The surface covered by this nanobody lay near the N-terminus of an acyl-CoA thioesterase from Eubacteriales, taking in a β-strand, a nearby helix and some surrounding loops. All the structures and binding outcomes here were predicted by computer, and none was measured.

This was the target: MNFVYERKINYYETDKMGIVHHSNYIRFLEEARAYWLESIGLSMQELERRGYTIPTLEVRIKYKRHVTCGDIITIRPAVTEYNGLRITVCYEVLNKANASTVIEAMTKHCFTSDKLKPINMKKHDMEIYQKFEDLFSLAKNSEEKWTKFAQ

And this was the starting nanobody: EVKLVESGGGLVQPGGSLRLSCAASGFTFPITEMAWYRQTPGKQRDLVADIDSGGSTNYGDSVKGRFTISRDNTKNTVYLQMNSLKPEDTAVYYCTAKVLVRADQDVSFYKWGQGTQVTVSS

Computed backbone of the complex, before any changes:
Amino acid sequence: MNFVYERKINYYETDKMGIVHHSNYIRFLEEARAYWLESIGLSMQELERRGYTIPTLEVRIKYKRHVTCGDIITIRPAVTEYNGLRITVCYEVLNKANASTVIEAMTKHCFTSDKLKPINMKKHDMEIYQKFEDLFSLAKNSEEKWTKFAQ
Amino acid sequence: EVKLVESGGGLVQPGGSLRLSCAASGFTFPITEMAWYRQTPGKQRDLVADIDSGGSTNYGDSVKGRFTISRDNTKNTVYLQMNSLKPEDTAVYYCTAKVLVRADQDVSFYKWGQGTQVTVSS
């Protein structure tokens, strides 16, 4: 609830049919996730400085409605699963003009060192562990429904 | 780290006044708009008032003439002066900030505070 990403669809993000190419939604999810984490002090630069990466393990997208050049989408991320080793993020992606769902989306990630070795953030960096735990607690206390992908 | 902290909520009698404050800190990008929204249980959040960096304001129809939004850019703080309060003004009031990330591509994000309760008892 505390973060909403907003961006306009650019012409070069559309395909021959004039709608957003399905692959570009993955990039929009990454944009939203990156700024979201930056807003809590965990920019990609800060994570790299501390010797961490958060690789993506899985992306799941269901395409509901298309958007075209000039449309504005909103993306609201939420942590729906978290244990310090793995994290699942779900995304509410809406057309700003009418609040209709554009896609349903989920990504899964793990925490690694800069050499891509898995790490448990609870043991390795309590500050970062707690920041993600706070995001997870926020989503758990929400009345929002993040169903089919979390299963 | 970006934070919005609301204060000034509480219990007040009909016809009374309250002044809400929201302090913004930890922003590295420009804040182009600040706003107040309110929400009652089971309803959508409604715009109460917004203000841009130049001081231009908008108000929800139900609060025009009674509420005044103002902004102190030196303190990154927005205020909501609420006069002539009615029982229907009872809600959680949320502060928001719109942060411009890339002007050339209309990229922004919104940050929301945790909310402050306002209760107007009849």
């Amino acid at each position: 609830m505390n973060f909403v990403y907003e961006r306009k669809i650019n012409y070069y993000e559309t395909d021959k049919m004039g709608i957003v190419h399905h692959s570009n939604y993955i990039r929009f999810l990454e944009e939203a996730r990156a700024y979201w984490l930056e807003s809590i002090g965990l920019s990609m630069q800060e994570l790299e400085r501390r010797g961490y990466t958060i690789p993506t393990l899985e992306v799941r997208i269901k395409y509901k409605r298309h958007v075209t050049c000039g449309d504005i989408i909103t993306i609201r991320p939420a942590v729906t699963e978290y244990n310090g080793l793995r994290i699942t993020v779900c995304y509410e992606v809406l057309n700003k003009a009418n609040a209709s769902t554009v896609i349903e989306a989920m990504t899964k990630h793990c925490f690694t060192s800069d050499k891509l070795k898995p790490i448990n953030m609870k043991k390795h960096d309590m500050e970062i562990y707690q920041k993600f735990e706070d995001l997870f607690s926020l989503a758990k206390n929400s009345e929002e429904k993040w169903t089919k992908f979390a299963q | 780290e970006v934070k919005l902290v609301e204060s000034g909520g509480g219990l007040v009698q009909p016809g009374g006044s309250l002044r809400l404050s929201c302090a913004a800190s930890g922003f590295t990008f420009p804040i182009t708009e600040m706003a107040w929204y309110r929400q009652t249980p089971g309803k959508q959040r409604d715009l109460v008032a917004d203000i841009d960096s130049g001081g231009s304001t908008n108000y929800g129809d139900s609060v025009k003439g009674r509420f005044t939004i103002s902004r102190d850019n030196t303190k990154n703080t927005v205020y909501l002066q609420m006069n002539s309060l009615k029982p229907e003004d009872t809600a959680v009031y949320y502060c928001t900030a719109k942060v411009l990330v890339r002007a050339d591509q209309d990229v922004s994000f919104y940050k929301w505070g945790q909310g402050t309760q306002v209760t107007v008892s009849s």

I have numbered each chain sequentially, without an antibody scheme. Every mutant was made from the running best and compared with it, beginning with the starting design, which could not be placed on the target with confidence.

V107I rendered the binder more potent in the prediction, and it became the running best. The nanobody now had a defined position, with Ile107 of its CDR3 resting against Tyr5 and Arg7 on the target's strand. Isoleucine keeps valine's strand-friendly β-branch and adds a carbon, which probably helped it reach those side chains.

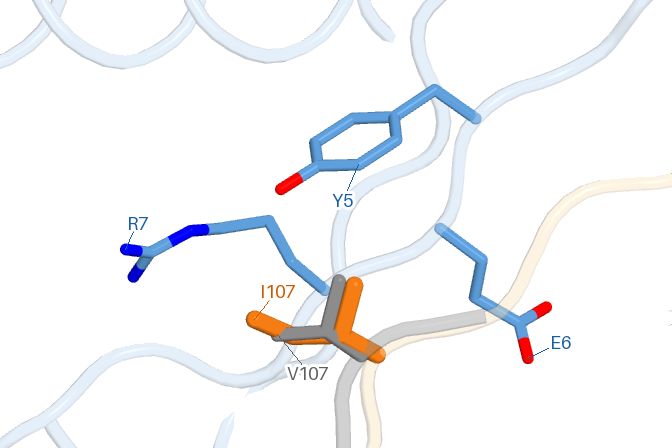
V107I is shown near target Tyr5, Glu6 and Arg7, with the old side chain gray, the new one orange and the target's residues blue. In every panel, a dashed line is a polar contact in that particular model; some don't hold up in repeat predictions, and the text doesn't count them.

The Y110H mutant was compared with the running best, and its predicted binding was judged about equivalent, so tyrosine stayed. The binder's Tyr110 had made a backbone-to-backbone hydrogen bond with target Val4, and had both leaned on and hydrogen-bonded to target Glu6. Histidine kept the bonds and gave up the packing, which suggested that the packing mattered little.

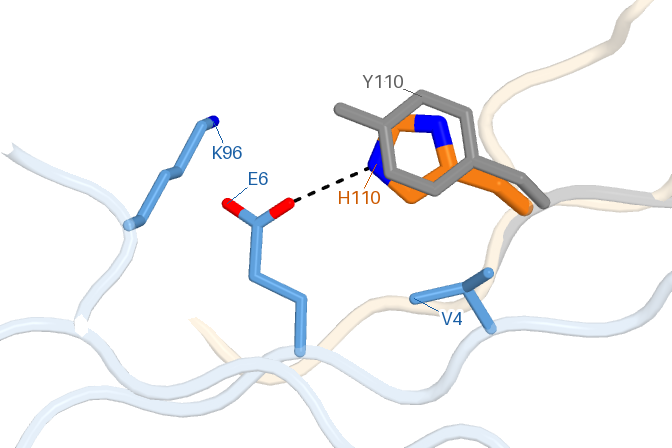
Y110H is shown beside target Val4, Glu6 and Lys96.

For F109N+Y110W, binding was expected to be far weaker than the running best's. The binder's Phe109 had nestled against target Phe3, next to Tyr110 and its bond to target Val4, but the mutant had no reliable placement. Trading an aromatic ring for a small polar amide was a plausible cause, although the bulky tryptophan could have contributed.

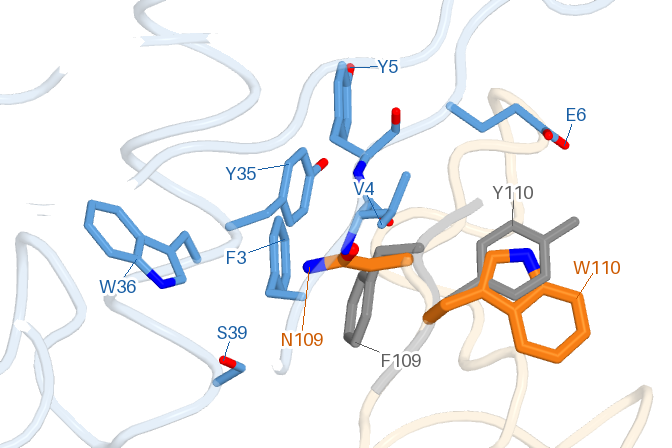
F109N+Y110W is laid onto the earlier design's pose, near target Phe3, Val4, Glu6 and Tyr35.

Against the target, V101W made for a far worse predicted binder. Val101, in CDR3, had sat against Tyr35 on the target's helix, and with tryptophan no convincing complex emerged. I inferred that a space suited to valine could not hold an indole.

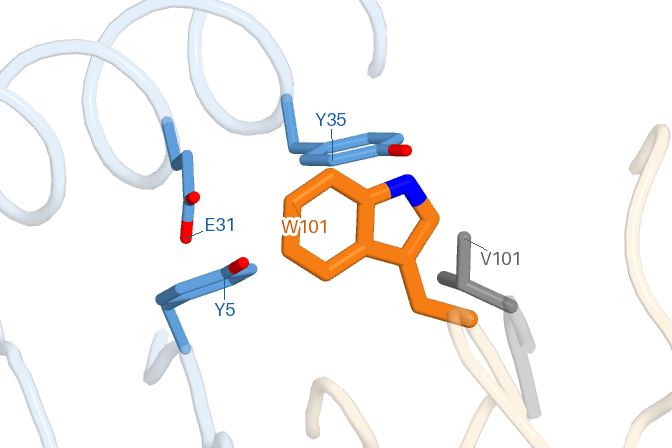
V101W is laid onto the earlier design's pose, near target Tyr5, Glu31 and Tyr35.

The computed guess was that K111Y greatly weakened binding. Lys111, in CDR3, had hydrogen-bonded to Ser39 on the target's helix, whereas the mutant's position was uncertain. Tyrosine can donate a hydrogen bond too, but its rigid ring perhaps could not follow the path of a flexible lysine.

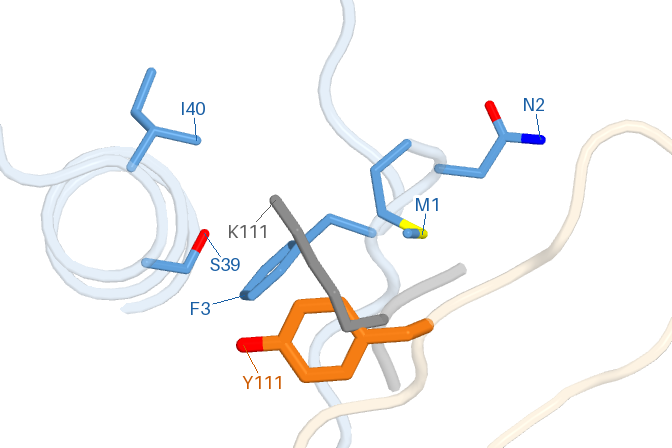
K111Y is shown beside target Asn2, Phe3, Ser39 and Ile40.

Swapped into the running best, V101W+Y110K severely impaired modelled binding. The changes replaced the valine on target Tyr35 and the tyrosine on target Glu6, and left no dependable pose. Lysine might have complemented that glutamate, but V101W had been very damaging alone, so I could not read the lysine's own effect.

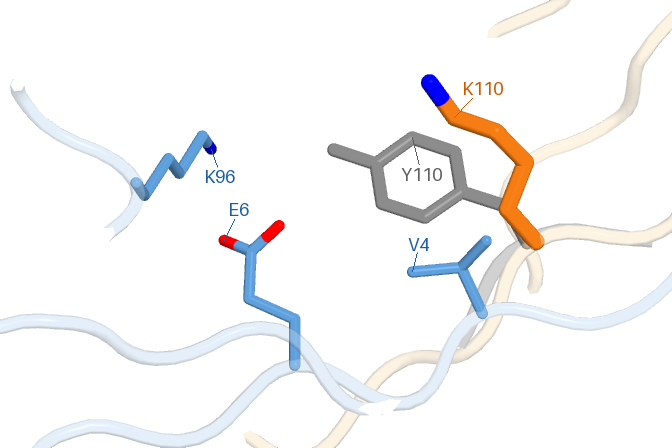
Y110K is shown beside target Val4, Glu6 and Lys96.

K98Y+Q105W rendered the binder far less potent, by prediction. In CDR3, Lys98 had been close to the like charge of target Lys96, and Gln105 had only grazed target Lys8. Removing a repulsion might have helped, yet the mutant could not be placed reliably. The old contacts did not explain the loss, and neither change was tried alone.

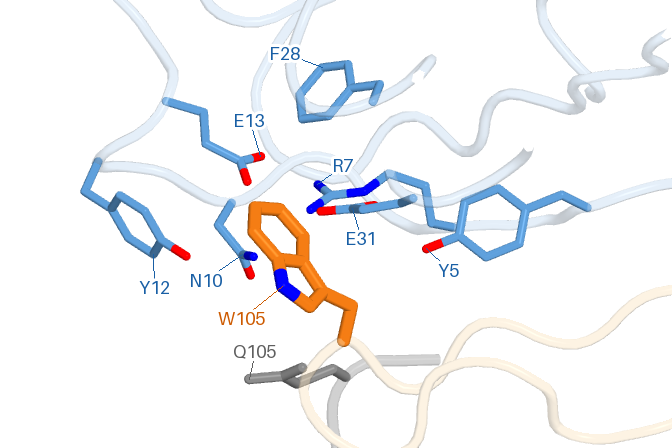
Q105W is laid onto the earlier design's pose, near target Arg7, Asn10, Tyr12 and Phe28.

When K111S was set against the running best, its computed binding was judged worse. Again the binder's Lys111, hydrogen-bonded to target Ser39, was replaced, and again the pose became doubtful. Serine is polar, but it was probably too short to span the same gap.

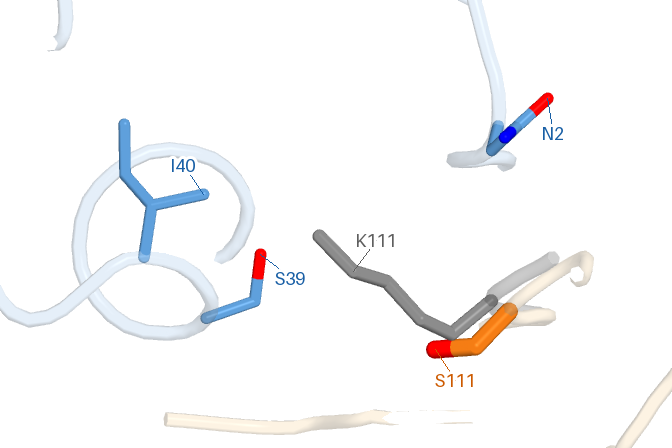
K111S is shown beside target Asn2, Ser39 and Ile40.

For D106S+S108D, the expectation was much weaker binding than the running best's. The binder's Asp106 had lain against target Lys8 in a salt bridge, and its Ser108 had paired backbones with target Glu6. The mutant had no settled arrangement. It removed a negative charge beside a lysine and added one beside a glutamate, and either could have hurt.

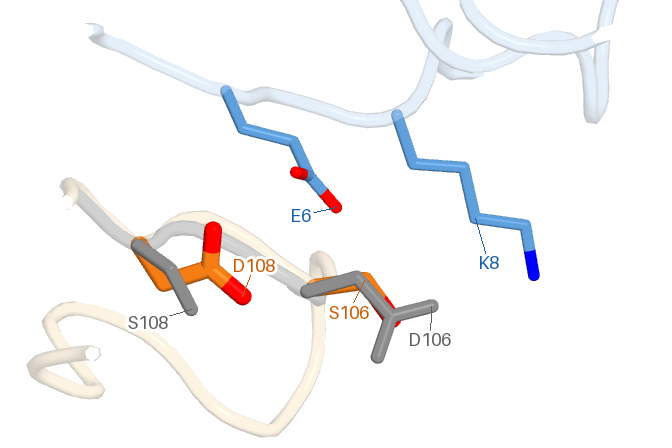
D106S+S108D is shown beside target Glu6 and Lys8.

S108G+F109R made for a worse binder against the modelled target. Neither the backbone bond to target Glu6 nor the contact with target Phe3 could be confirmed, since the placement was unclear. Glycine may have loosened this stretch of CDR3, while arginine brought a charge to an aromatic contact.

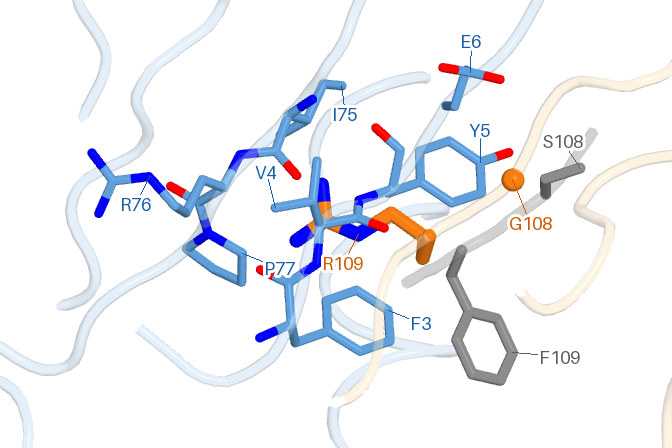
S108G+F109R is laid onto the earlier design's pose, near target Phe3, Val4, Tyr5 and Glu6.

The forecast for I107L was that it sharply weakened binding. The binder's Ile107 had fitted against target Tyr5 and Arg7, but its isomer gave no trustworthy pose. Leucine branches farther from the backbone, and valine had also fallen short here, so the site seemed to need both isoleucine's length and its β-branch.

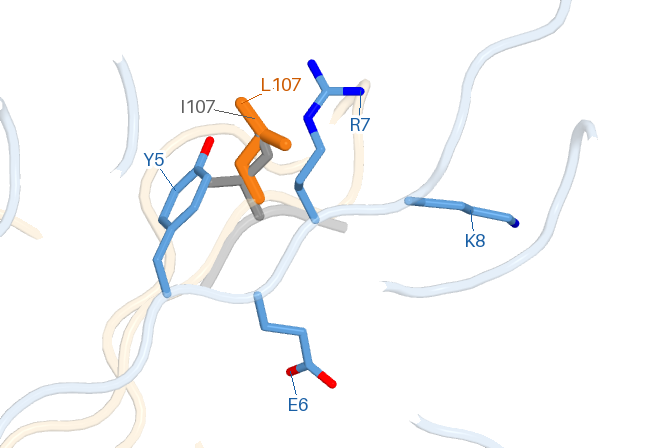
I107L is shown beside target Tyr5, Glu6, Arg7 and Lys8.

Introduced into the running best, F109V impaired predicted binding. This time the binder's ring on target Phe3 was removed with no other change, and that was enough to leave the complex ill defined. Hydrophobicity alone apparently did not replace phenylalanine's reach and flat face.

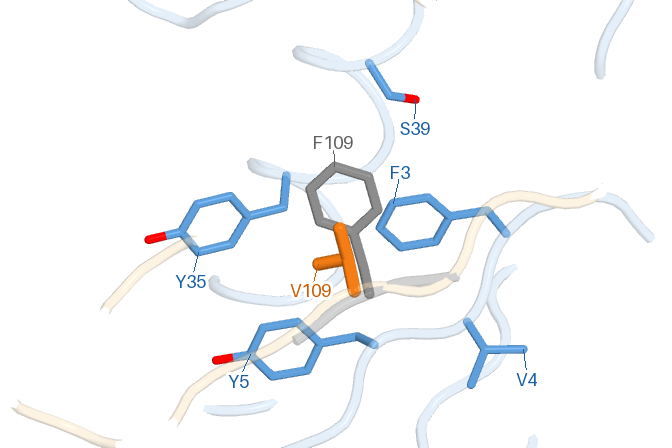
F109V is shown beside target Phe3, Tyr5, Tyr35 and Ser39.

Q105L left the binder's predicted potency about where it was, and glutamine stayed. The binder's Gln105 had brushed target Lys8, and leucine brushed target Asn10 and Tyr12 as well. Such glancing contacts presumably buried too little surface to matter.

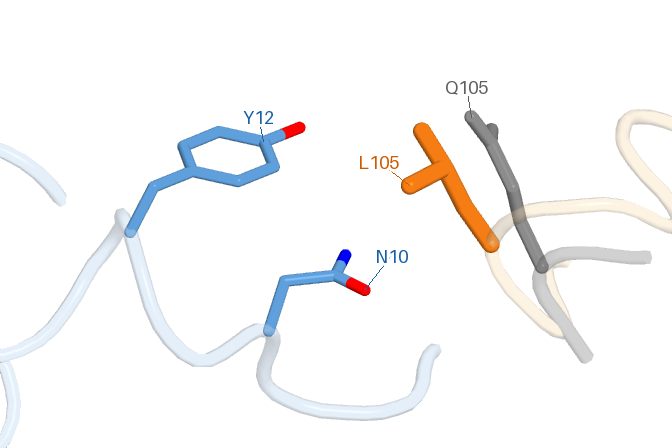
Q105L is shown beside target Asn10 and Tyr12.

F29Y+Y110V was weighed against the running best, and its predicted binding was judged far better, so both changes were carried forward. In CDR1, Phe29 had only skimmed target Tyr35, whereas Tyr29 lay against Glu38 on the target's helix and hydrogen-bonded to it, as an added hydroxyl would allow. The binder's Val110 gave up the contacts with target Glu6 but kept the backbone bond to target Val4, and its Lys111 gained packing against target Phe3 and Ser39. The new hydrogen bond and valine's preference for strands could both have helped, and I could not separate them.

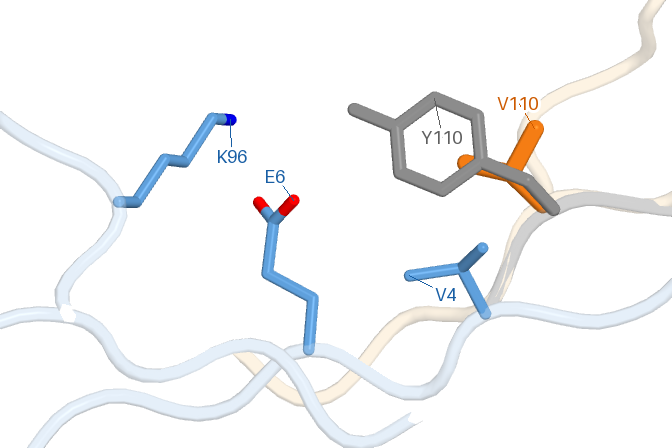
Y110V is shown beside target Val4, Glu6 and Lys96.

For Y29F+K111D, binding was expected to fall far below that of the new running best. The binder lost the hydroxyl near target Glu38 and the lysine lying on target Phe3 and Ser39, and no credible pose remained. Since the earlier replacements of Lys111 had both done harm, the short, acidic aspartate probably shared the blame.

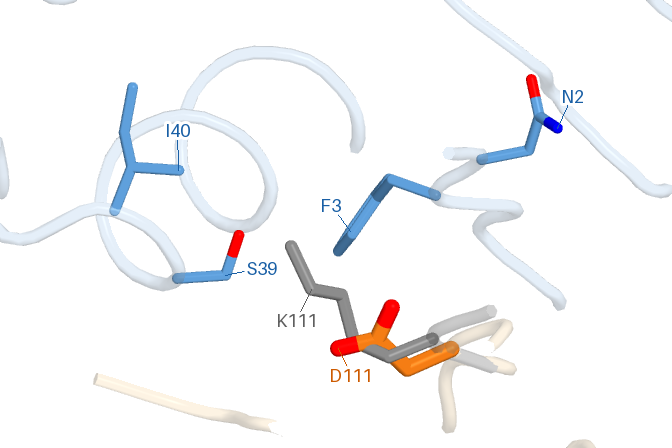
K111D is shown beside target Asn2, Phe3, Ser39 and Ile40.

Against the target, V101Y made for a much worse binder in the calculation. The contact between the binder's Val101 and target Tyr35 gave way to an unresolved placement. As with tryptophan, crowding by a large ring seemed the likeliest reason.

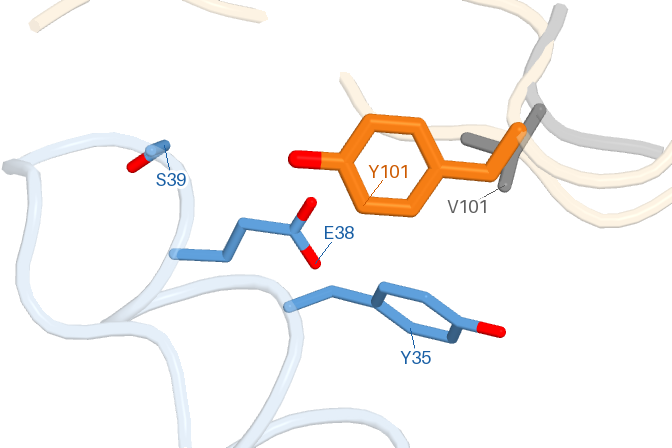
V101Y is shown beside target Tyr35, Glu38 and Ser39.

The prediction was that D106E+V110T strengthened binding, and this mutant became the running best. The binder's Glu106 kept the packing and salt bridge with target Lys8, its Thr110 kept the backbone bond to target Val4, and its Phe109 now also reached target Tyr35. A longer acid and a polar, β-branched threonine may have let CDR3 settle more comfortably, but neither change could be credited alone.

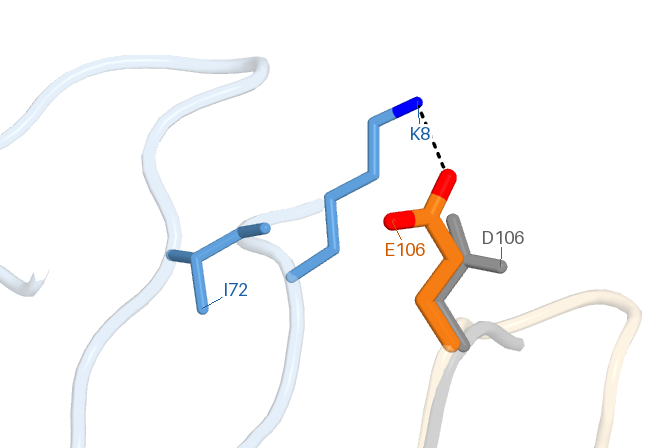
D106E is shown beside target Lys8 and Ile72.

That mutant was the best overall. It differed from the start by F29Y+D106E+V107I+Y110T, had a confidently modelled interface and was predicted to bind far better.

This was its sequence: EVKLVESGGGLVQPGGSLRLSCAASGFTYPITEMAWYRQTPGKQRDLVADIDSGGSTNYGDSVKGRFTISRDNTKNTVYLQMNSLKPEDTAVYYCTAKVLVRADQEISFTKWGQGTQVTVSS

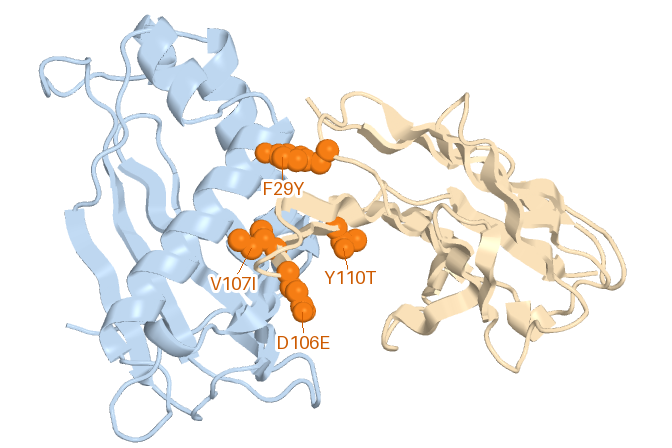
The whole final complex is shown with the target pale blue, the binder pale orange and the side chains that differ from the start as orange spheres.

So what did this target want from a binder? The predictions favored a CDR3 running alongside the target's N-terminal strand, with binder Ser108, Thr110 and the framework's Trp112 pairing backbones with target Glu6, Val4 and Asn2, respectively. Along that stretch they favored an acid at 106 for target Lys8, isoleucine at 107 for target Tyr5 and Arg7, phenylalanine at 109 for target Phe3 and Tyr35, and lysine at 111 for target Phe3 and Ser39. Facing the helix, they favored a compact valine at 101 against target Tyr35 and a tyrosine at 29 bonded to target Glu38, although the evidence for 29, 106 and 108 came only from paired changes.

The binder's Glu1 and Val2, never varied, added a salt bridge to target Lys131 and a backbone bond to target Ser39. In the final complex its Lys98 also formed a salt bridge with target Glu6, and its Gln105 a hydrogen bond with target Tyr12. There was some latitude at binder position 105, which accepted leucine, and at 110, where tyrosine, histidine, valine and threonine all kept the backbone bond.

What the predictions disfavored in the binder was a large ring at 101, valine or leucine at 107, and the loss of Phe109 or Lys111. Less certainly, they argued against dropping the acid at 106 or putting glycine or aspartate at 108.